The site on this target, a phosphopantetheine-binding protein from Alphaproteobacteria, posed a mixed chemical problem. Exposed aliphatic side chains lay among aspartates and a glutamate, across both helices and loops. An antibody had to cover that greasy surface while accommodating carboxylates and backbone groups that are costly to take out of water.

Target sequence: MTELEIELRALIIEVLNLEDLTEDEIGVEDDLFSDDGIALDSIDALELGVAVQKKYGVKLEPKDEKLQKYFQNIRLLAELIEMRR

Starting antibody Fv: VH: QVQLVQSGAEVKKPGASVKVSCKAFGYTFSKYILHWVRQAPGQGLEWVGWIFFKIDEINYAQKFQGRVTMTRDTSISTAYMELSRLRSDDTAVYYCARASYRGRAMVIWGQGTMVTVSS VL: DIQMTQSPSSVSASVGDRVTIACRASESISKRLNWYQQRPGKAPQLLIYAASSLQSGVPSRFSGSGSGTDFTLTINSLQPEDFATYYCQQTLGLTVTFGGGTKLEIK

Co-folded model of the target and the binder:
């Protein structure tokens, strides 16, 4: 697990106000949209994308359908950030 | 006390525009999604769009794309919905509604603004 | 967009009856569904969020169930104030859609 992946766990909890979770309850390959997990919706993904743009200085097109797959889990999101920074 | 207060009823001719206001009281206006929902007489609820002030994002229902504009004035905690090129089937009560942060439920509703479009 | 189909469009029932209202999504929305009550001449009011969670102040005779595409609202032991129109609403996508509504009338 990379330093970026650790940071992203903390960011997700803070930005989306996930008061019921701790960082160690989120695996980097866990499906963030699964009913059994965090159960993010599309607006959550949009909100997280804005936070990622601000924190890492990367450029994301907010509603770009091609980027939605990278929000599926923390590892994919970290890969997106590395590609764009 | 948390509430949303809307501007008064409007009567418009086809082709005109209408701008409905929604003033927020008792909560931090900038933290929440605000929806606009309309209801034609005797009909069901129809979502018009939302504005998410926290991230400066707006999303309109496809049916209204190109005719609706949602704006805000955060200094007076007021949101606006403007609908242009009005036609008779735009006659409806227009509601603003604040979503909860989790679950996206529309928990706080304005009283509604009747917009009548008649020739 | 995710379409929401509500059935029946209307139902007649008596005080004390049990009523079930159905809502179906055109694709899986997991538990991301809300129910609203609207009395004549009033704005809608939230009853249930996240498919089955009661909003604060809502009587326990209201319950919601379902996940995926098929959802139900159940009202046990109807009271006079329950005669209203009920709407479901999906919360998964960037857009919002409501069901067409179910009008609950006194028999």
């Amino acid at each position: 697990m990379t330093e970026l992946e650790i940071e992203l766990r903390a960011l997700i909890i803070e930005v989306l106000n996930l008061e019921d979770l701790t960082e160690d309850e989120i695996g980097v390959e866990d499906d963030l949209f699964s009913d059994d997990g965090i159960a993010l919706d599309s607006i959550d993904a949009l909100e997280l994308g804005v936070a990622v743009q601000k924190k890492y200085g990367v450029k994301l097109e907010p509603k770009d359908e091609k980027l939605q797959k990278y929000f599926q889990n923390i590892r994919l999101l970290a890969e997106l950030i590395e590609m764009r920074r | 006390q948390v509430q949303l207060v809307q501007s008064g009823a409007e009567v418009k001719k086809p082709g005109a525009s209408v701008k409905v206001s929604c003033k927020a009281f008792g909560y931090t206006f900038s933290k929440y999604i605000l929806h606009w929902v309309r209801q034609a007489p005797g009909q069901g609820l129809e979502w018009v769009g939302w504005i998410f002030f926290k991230i400066d994002e707006i999303n309109y229902a496809q049916k209204f794309q190109g005719r609706v504009t949602m704006t805000r004035d955060t200094s007076i905690s007021t949101a606006y919905m403007e609908l242009s090129r009005l036609r008779s089937d735009d006659t409806a009560v227009y509601y603003c509604a604040r979503a909860s942060y989790r679950g996206r439920a529309m928990v706080i509703w304005g009283q509604g603004t009747m917009v009548t479009v008649s020739s | 967009d995710i379409q929401m189909t509500q059935s029946p469009s209307s139902v007649s029932a008596s005080v004390g009856d049990r009523v079930t209202i159905a809502c179906r999504a055109s694709e899986s929305i997991s538990k991301r569904l809300n129910w609203y009550q609207q009395r004549p001449g009033k704005a809608p009011q939230l009853l249930i969020y996240a498919a089955s969670s009661l909003q604060s102040g809502v009587p326990s005779r209201f319950s919601g169930s379902g996940s995926g595409t098929d959802f139900t609202l159940t009202i046990n032991s109807l009271q006079p104030e329950d005669f209203a129109t009920y709407y479901c609403q999906q919360t998964l996508g960037l857009t919002v859609t409501f069901g067409g509504g179910t009008k609950l009338e006194i028999k």

Every structure here was computed, and every gain or loss in binding reflects a model's assessment of the interface rather than a measurement. Residues are numbered sequentially along each chain, not by an antibody convention.

In the starting model, heavy-chain Ile33, Trp50 and Phe52 and light-chain Leu94 gathered around target Ile43. Heavy-chain Lys54, Arg102 and Arg104 formed salt bridges with the target's acids, while light-chain Ser30 and Arg32 hydrogen-bonded to the loop preceding Ile43.

## Step 1: Light-chain Lys31Arg

In the computational screen, light-chain Lys31Arg was predicted to leave binding about unchanged. The lysine, in CDR-L1, had only grazed target Asp35. Arginine lay against that aspartate and hydrogen-bonded to it through its own backbone, and heavy-chain Trp50 picked up contact with target Leu46. The swap preserved the charge, and the added contacts brought no evident benefit. The starting design remained the running best.

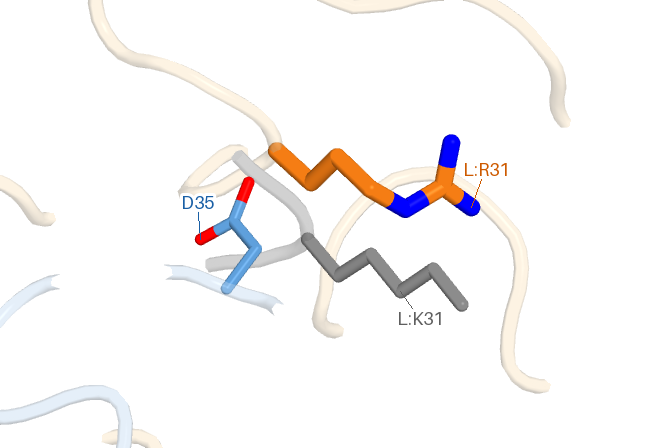
Light-chain Lys31Arg beside target Asp35, with the old side chain in gray, the new one in orange and the target in blue. These views use one predicted model apiece and draw its polar contacts as dashes; the description keeps to bonds found in a majority of the models.

## Step 2: Heavy-chain Phe52Glu/Glu57Asp

Following heavy-chain Phe52Glu/Glu57Asp, the antibody was predicted to bind far more weakly. Both positions lay in CDR-H2, where Phe52 had rested against target Ile43 and Glu47, and Glu57 against target Leu46. The variant could not be placed reliably, so its contacts were unknown. Replacing an aromatic ring with a carboxylate beside Glu47 plausibly traded packing for repulsion, although the shorter side chain at 57 may also have contributed. Neither change was kept.

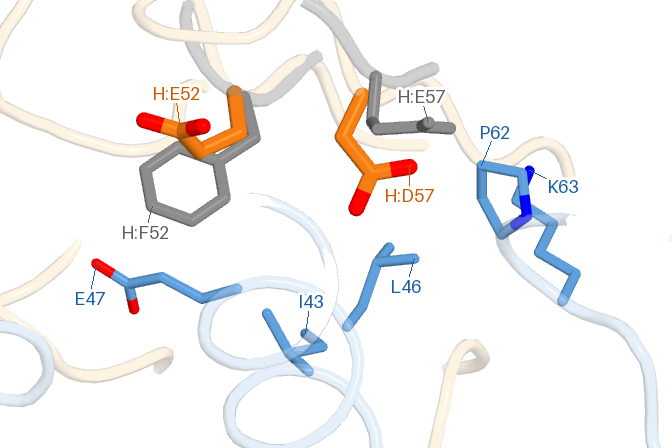
Heavy-chain Phe52Glu/Glu57Asp laid onto the earlier pose, near target Ile43, Leu46 and Glu47.

## Step 3: Heavy-chain Trp50Val/light-chain Arg32Leu

Heavy-chain Trp50Val/light-chain Arg32Leu was expected to lower affinity sharply. Trp50 in CDR-H2 had helped cover target Ile43, and Arg32 in CDR-L1 had hydrogen-bonded to the backbone of target Phe33 and Leu40. No trustworthy pose emerged for the variant. Valine offers much less surface than tryptophan, and a leucine side chain cannot donate hydrogen bonds, so either loss could have mattered. The pair was dropped.

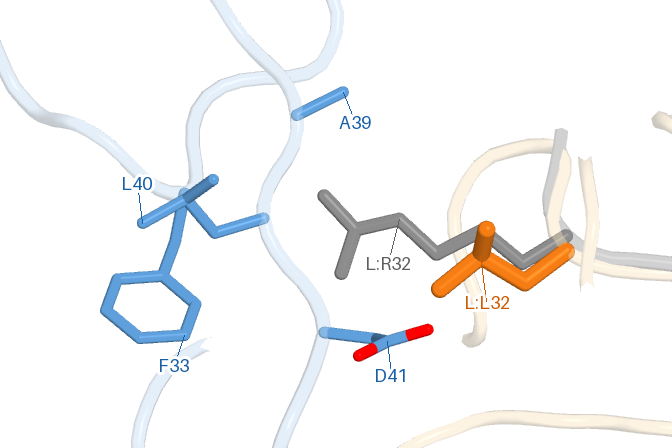
Light-chain Arg32Leu laid onto the earlier pose, with target Phe33, Ala39, Leu40 and Asp41.

## Step 4: Light-chain Arg32Val

On its own, light-chain Arg32Val was predicted to weaken binding greatly. The arginine had reached the backbone of target Phe33 and Leu40, whereas the valine variant had no dependable placement. This step isolated position 32 and suggested that the target loop needed a long, positively charged hydrogen-bond donor, a role that a short hydrocarbon branch cannot fill. Arginine stayed.

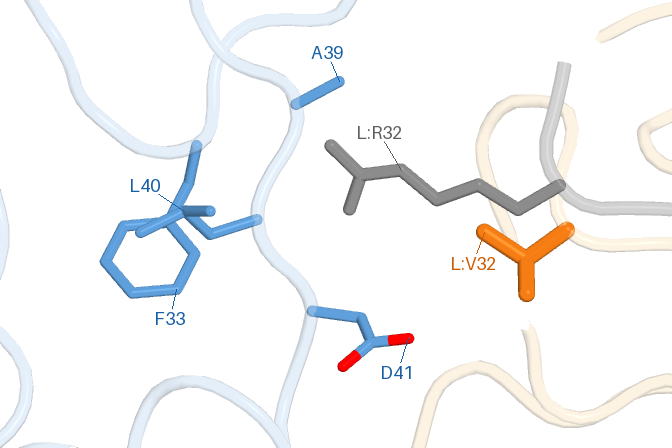
Light-chain Arg32Val with target Phe33, Ala39, Leu40 and Asp41.

## Step 5: Heavy-chain Trp50Leu/Arg104Ile

After heavy-chain Trp50Leu/Arg104Ile, modelled binding was far weaker. Both original residues had touched target Ile43, and Arg104 in CDR-H3 had also formed salt bridges with target Asp41 and Asp44. The new complex was too uncertain to interpret. Aliphatic replacements might still have suited Ile43, but they could not compensate the two acids. That was a likely cause, though the loss of the tryptophan could not be separated from it. The starting design still stood.

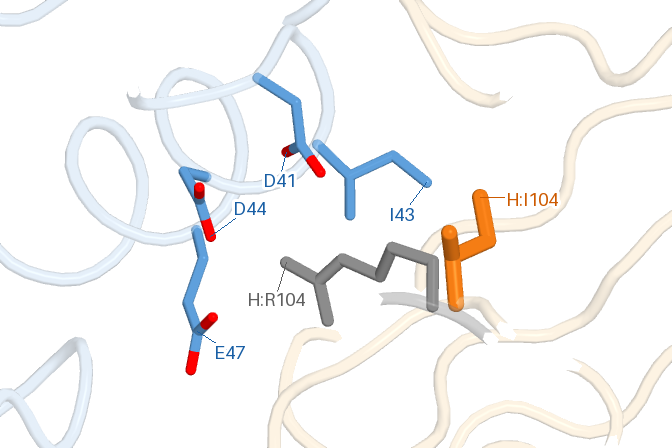
Heavy-chain Arg104Ile laid onto the earlier pose, among target Asp41, Ile43, Asp44 and Glu47.

## Step 6: Heavy-chain Glu57Met/Tyr101Leu

Heavy-chain Glu57Met/Tyr101Leu was expected to raise affinity. In CDR-H2, methionine lay against target Leu46 as glutamate had. In CDR-H3, Tyr101 had contacted target Leu16 and Asn17 and hydrogen-bonded to Glu47 and the Val15 backbone, whereas leucine retained only the Asn17 contact. Light-chain Leu94 also lost touch with target Lys63.

The predicted gain therefore came despite lost hydrogen bonds. Methionine may have been a better partner for Leu46, and it removed a negative charge facing an acidic target, but neither change was tested alone. Both were carried forward in the new running best.

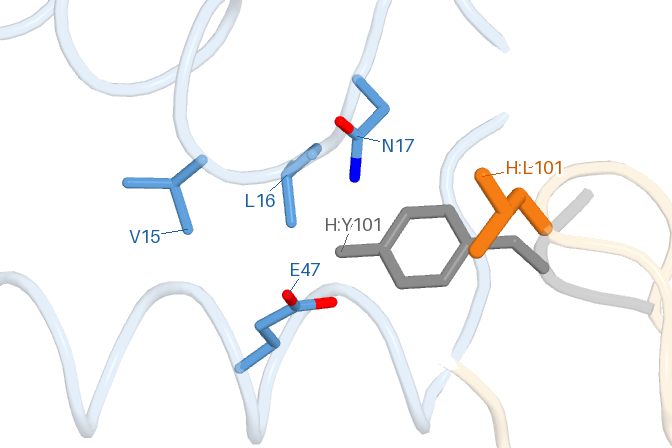
Heavy-chain Tyr101Leu with target Val15, Leu16, Asn17 and Glu47.

## Step 7: Heavy-chain Gly103Ser

The screen predicted that heavy-chain Gly103Ser would strengthen binding. Neither residue made lasting contact with the target, so the contacts did not explain the result. The position lay in CDR-H3 between Arg102 and Arg104, and replacing a flexible glycine may have steadied the loop that presented them. Serine joined the running best.

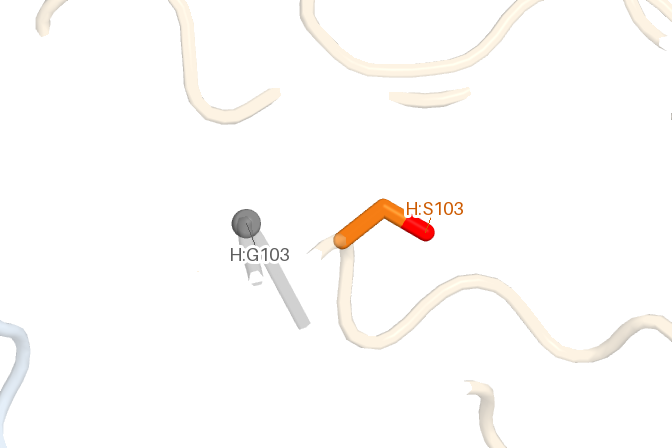
Heavy-chain Gly103Ser, with no target residue near enough to be drawn.

## Step 8: Heavy-chain Ile55Leu/light-chain Ser30Arg

With heavy-chain Ile55Leu/light-chain Ser30Arg, the antibody was predicted to bind more weakly. Leucine in CDR-H2 met the same target residues as isoleucine: Leu46, Glu47 and Val50. In CDR-L1, where serine had only brushed target Asp35, arginine lay against it, formed a salt bridge and hydrogen-bonded to the backbone of target Phe33 and Leu40. The backbone of light-chain Leu92 also gained a hydrogen bond to target Ser42.

These richer contacts did not account for the decline. Leucine may have fitted the helix less well, or a second arginine may have crowded the loop already engaged by light-chain Arg32. Both changes were set aside.

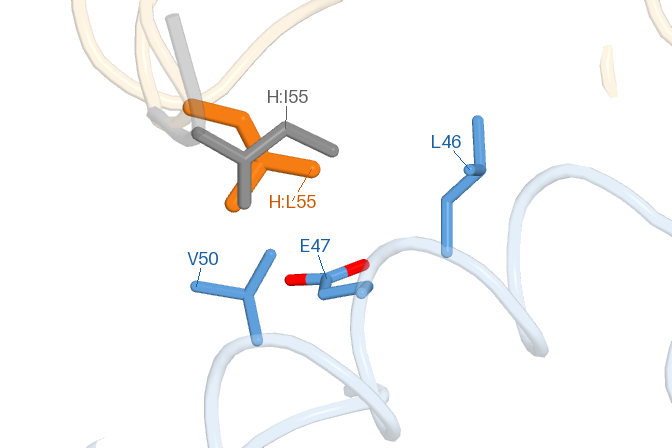
Heavy-chain Ile55Leu with target Leu46, Glu47 and Val50.

## Step 9: Heavy-chain Ile55Arg/Leu101Val

Heavy-chain Ile55Arg/Leu101Val was expected to reduce affinity severely. Ile55 had spanned target Leu46, Glu47 and Val50, and Leu101 had touched target Asn17. The model gave no reliable arrangement for their replacements. Although Glu47 was nearby, arginine at 55 would have brought a charge against two hydrophobic side chains, and the shorter valine might have fallen short of Asn17. The running best was unchanged.

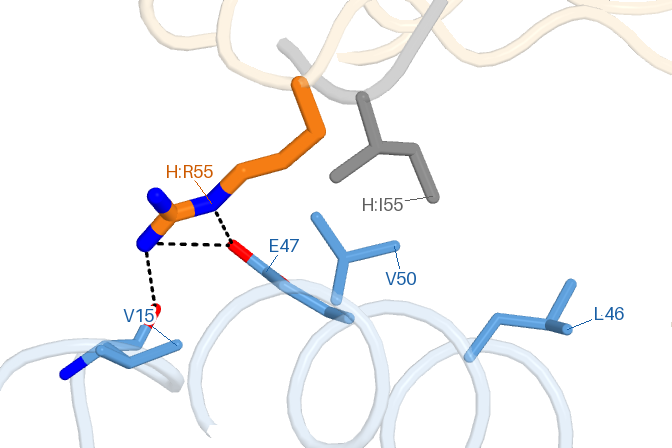
Heavy-chain Ile55Arg with target Val15, Leu46, Glu47 and Val50.

## Step 10: Heavy-chain Ile55Trp/light-chain Arg32Asp

Heavy-chain Ile55Trp/light-chain Arg32Asp was predicted to weaken binding by a wide margin. The pose shifted. Tryptophan kept target Glu47 and Val50 but left Leu46 for Ala51 and Lys54, farther along the target helix, and heavy-chain Met57 reached target Val50. Arg32 had hydrogen-bonded to the backbone of target Ala39 and Leu40 and rested on Asp41, whereas aspartate held no stable contact.

Given step 4, losing the arginine could have been enough, particularly with an acid in its place. The bulky indole may have added to the displacement. Neither change was retained.

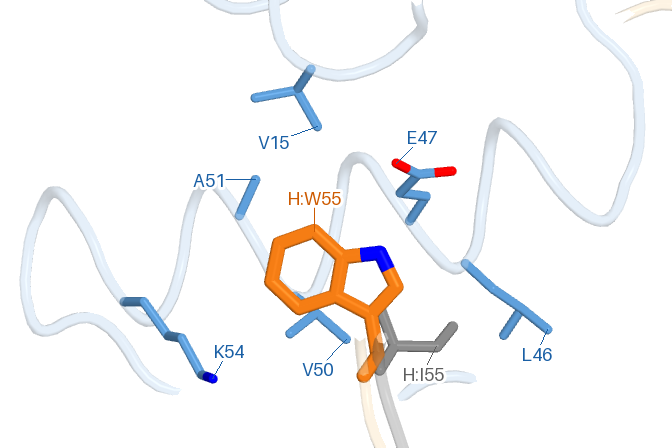
Heavy-chain Ile55Trp with target residues including Leu46, Glu47, Val50, Ala51 and Lys54.

## Step 11: Heavy-chain Arg104Leu/light-chain Gly93Leu

Following heavy-chain Arg104Leu/light-chain Gly93Leu, computed binding was much weaker. Leu104 preserved contact with target Ile43 but lost the salt bridges to Asp41 and Asp44. In CDR-L3, glycine had skimmed target Ser42, and its replacement lay against target Glu65.

Elsewhere, heavy-chain Trp50 gained contact with target Leu46, and heavy-chain Met57 and Ile58 with target Lys63. Heavy-chain Lys54, Ile55 and Leu101 lost their respective contacts with target Val15, Glu47 and Asn17. The new contacts apparently could not make up for those lost, though the damage could not be assigned to one change. The pair was rejected.

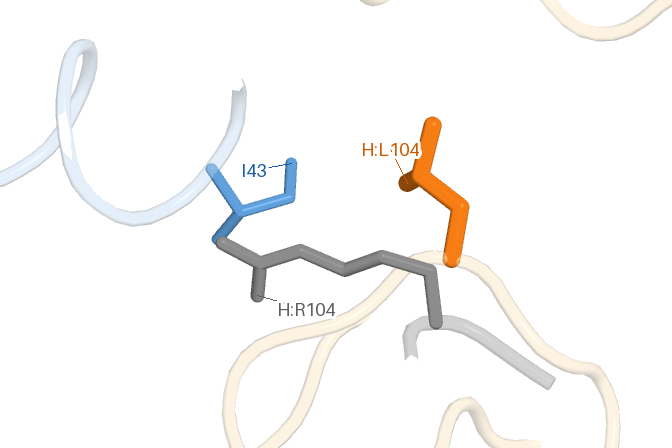
Heavy-chain Arg104Leu beside target Ile43, with the old binder laid onto the new pose.

## Step 12: Heavy-chain Phe53Ser/Met106Leu

Heavy-chain Phe53Ser/Met106Leu was expected to increase affinity. Neither position 53 in CDR-H2 nor position 106 in CDR-H3 consistently touched the target, before or after, so direct contacts offered no explanation. Both lay close in sequence to interface residues and may have influenced loop shape. They entered the running best together, their separate contributions unknown.

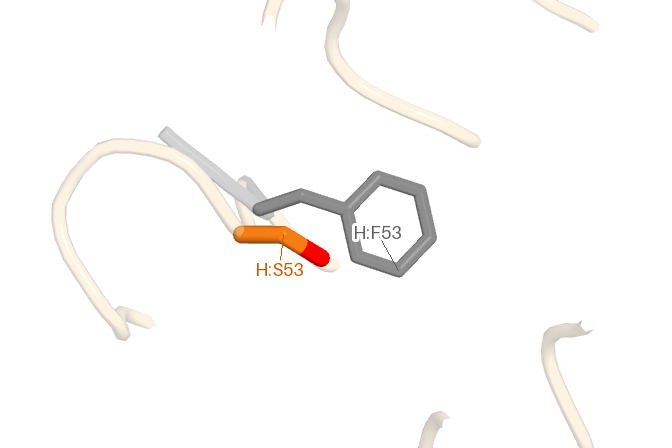
Heavy-chain Phe53Ser, with no target residue close enough to appear.

## Step 13: Heavy-chain Val107Ala/light-chain Ser30Gly

In the screen, heavy-chain Val107Ala/light-chain Ser30Gly was predicted to leave binding much as it was. Position 107 in CDR-H3 had no persistent target contact with either side chain. Ser30 had hydrogen-bonded to target Asp35 in the running best, whereas glycine scarcely reached it. Light-chain Arg32 meanwhile switched its salt bridge from target Asp41 to Asp35. The serine's hydrogen bond thus seemed dispensable, perhaps because the arginine took over its partner. The changes were not carried forward.

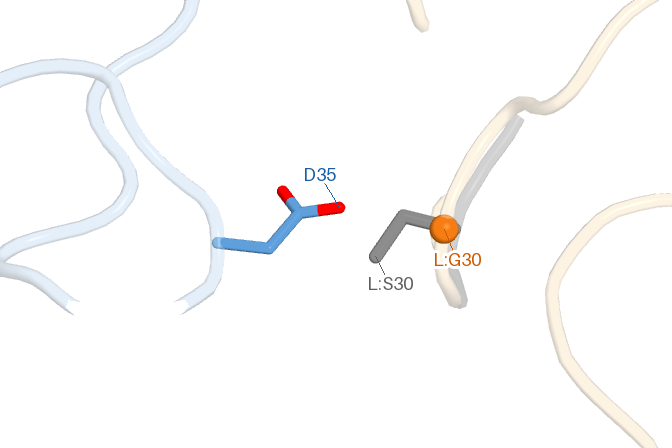
Light-chain Ser30Gly beside target Asp35.

## Step 14: Heavy-chain Arg102Tyr

After heavy-chain Arg102Tyr, the antibody was predicted to bind far less strongly. This CDR-H3 arginine had formed a salt bridge with target Asp44, lain against Leu18 and hydrogen-bonded to the Leu16 backbone. Tyrosine instead touched target Asn17 and hydrogen-bonded to its backbone, while heavy-chain Leu101 lost contact with that residue. Heavy-chain Trp50 gained contact with target Ile43 and Leu46. The neutral ring probably failed to replace the arginine's combination of reach and charge, and Arg102 was kept.

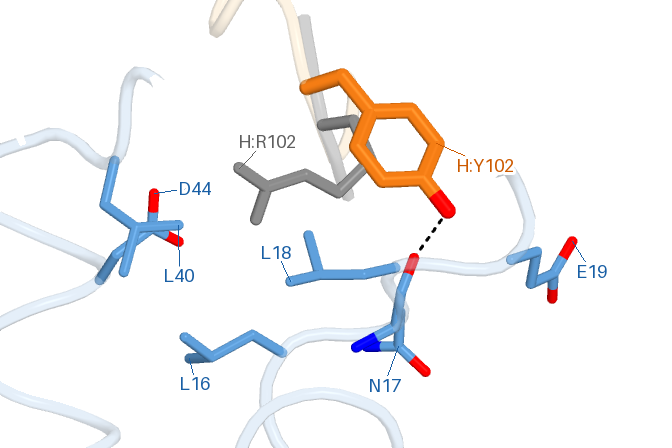
Heavy-chain Arg102Tyr with target residues including Leu16, Asn17, Leu18 and Asp44.

## Step 15: Heavy-chain Arg104Ser

Heavy-chain Arg104Ser was expected to lower affinity greatly. Serine hydrogen-bonded to target Asp41 but gave up the salt bridges to Asp41 and Asp44 and the contact with Ile43. Heavy-chain Arg102 also lost its hydrogen bond to the target Leu16 backbone, and light-chain Arg32 moved its salt bridge from target Asp41 to Asp35. This single change supported what steps 5 and 11 had suggested: the position appeared to need a long cation, which neither an aliphatic nor a small polar residue could imitate. It was not adopted.

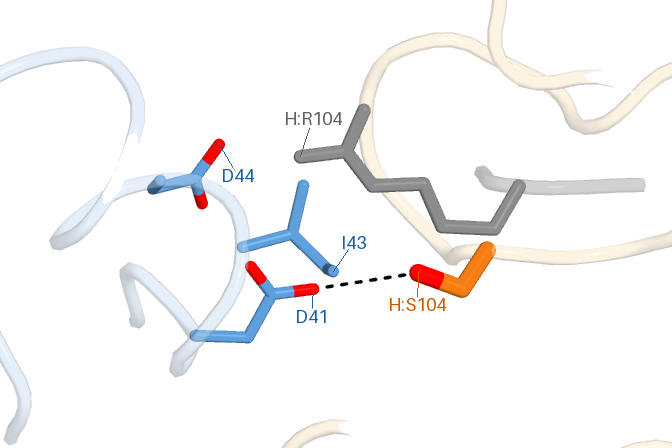
Heavy-chain Arg104Ser with target Asp41, Ile43 and Asp44.

## The resulting design and what the target favored

The overall best was the design from step 12, carrying heavy-chain Phe53Ser/Glu57Met/Tyr101Leu/Gly103Ser/Met106Leu and an unaltered light chain. Its predicted binding was far stronger than that of the start, and its interface was modelled with confidence.

Final antibody Fv: VH: QVQLVQSGAEVKKPGASVKVSCKAFGYTFSKYILHWVRQAPGQGLEWVGWIFSKIDMINYAQKFQGRVTMTRDTSISTAYMELSRLRSDDTAVYYCARASLRSRALVIWGQGTMVTVSS VL: DIQMTQSPSSVSASVGDRVTIACRASESISKRLNWYQQRPGKAPQLLIYAASSLQSGVPSRFSGSGSGTDFTLTINSLQPEDFATYYCQQTLGLTVTFGGGTKLEIK

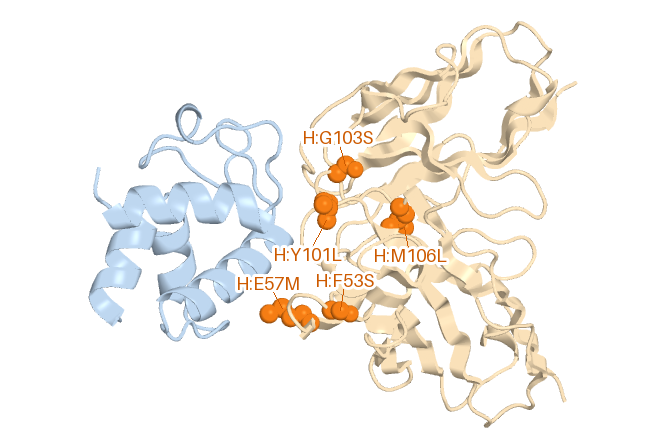
The whole final complex, with the target in pale blue, the binder in pale orange and the side chains that differ from the start as orange spheres.

Above all, the predictions favored three arginines, each supported by a single-change variant. Heavy-chain Arg102 paired with target Asp44, heavy-chain Arg104 bridged target Asp41 and Asp44, and light-chain Arg32 engaged target Asp41 and the backbone of Ala39 and Leu40. Heavy-chain Lys54 added a salt bridge to target Glu47, but was never varied.

Beside those charges, the favored design presented hydrophobic side chains: heavy-chain Ile33 and Phe52 and light-chain Leu94 around target Ile43, heavy-chain Ile55 over target Leu46 and Val50, and heavy-chain Met57 on Leu46. Heavy-chain Leu101 sufficed against target Asn17. The evidence here was less direct, resting on contacts and paired changes. The predictions also favored heavy-chain Ser103 and the Ser53/Leu106 pair, which made loop positions without target contacts worth exploring, while light-chain positions 30 and 31 tolerated glycine and arginine, respectively.

The predictions argued against replacing any of the three arginines and, more tentatively, against an acid at heavy-chain 52 or charge or extra bulk at heavy-chain 55. Shrinking heavy-chain Trp50 remained unresolved, since it was only tried alongside the loss of an arginine. Extra positive charge and extra contacts were not rewarded in themselves. What the models favored was long cations placed at the target's acids, with nonpolar cover over the hydrophobic face of the adjoining helix.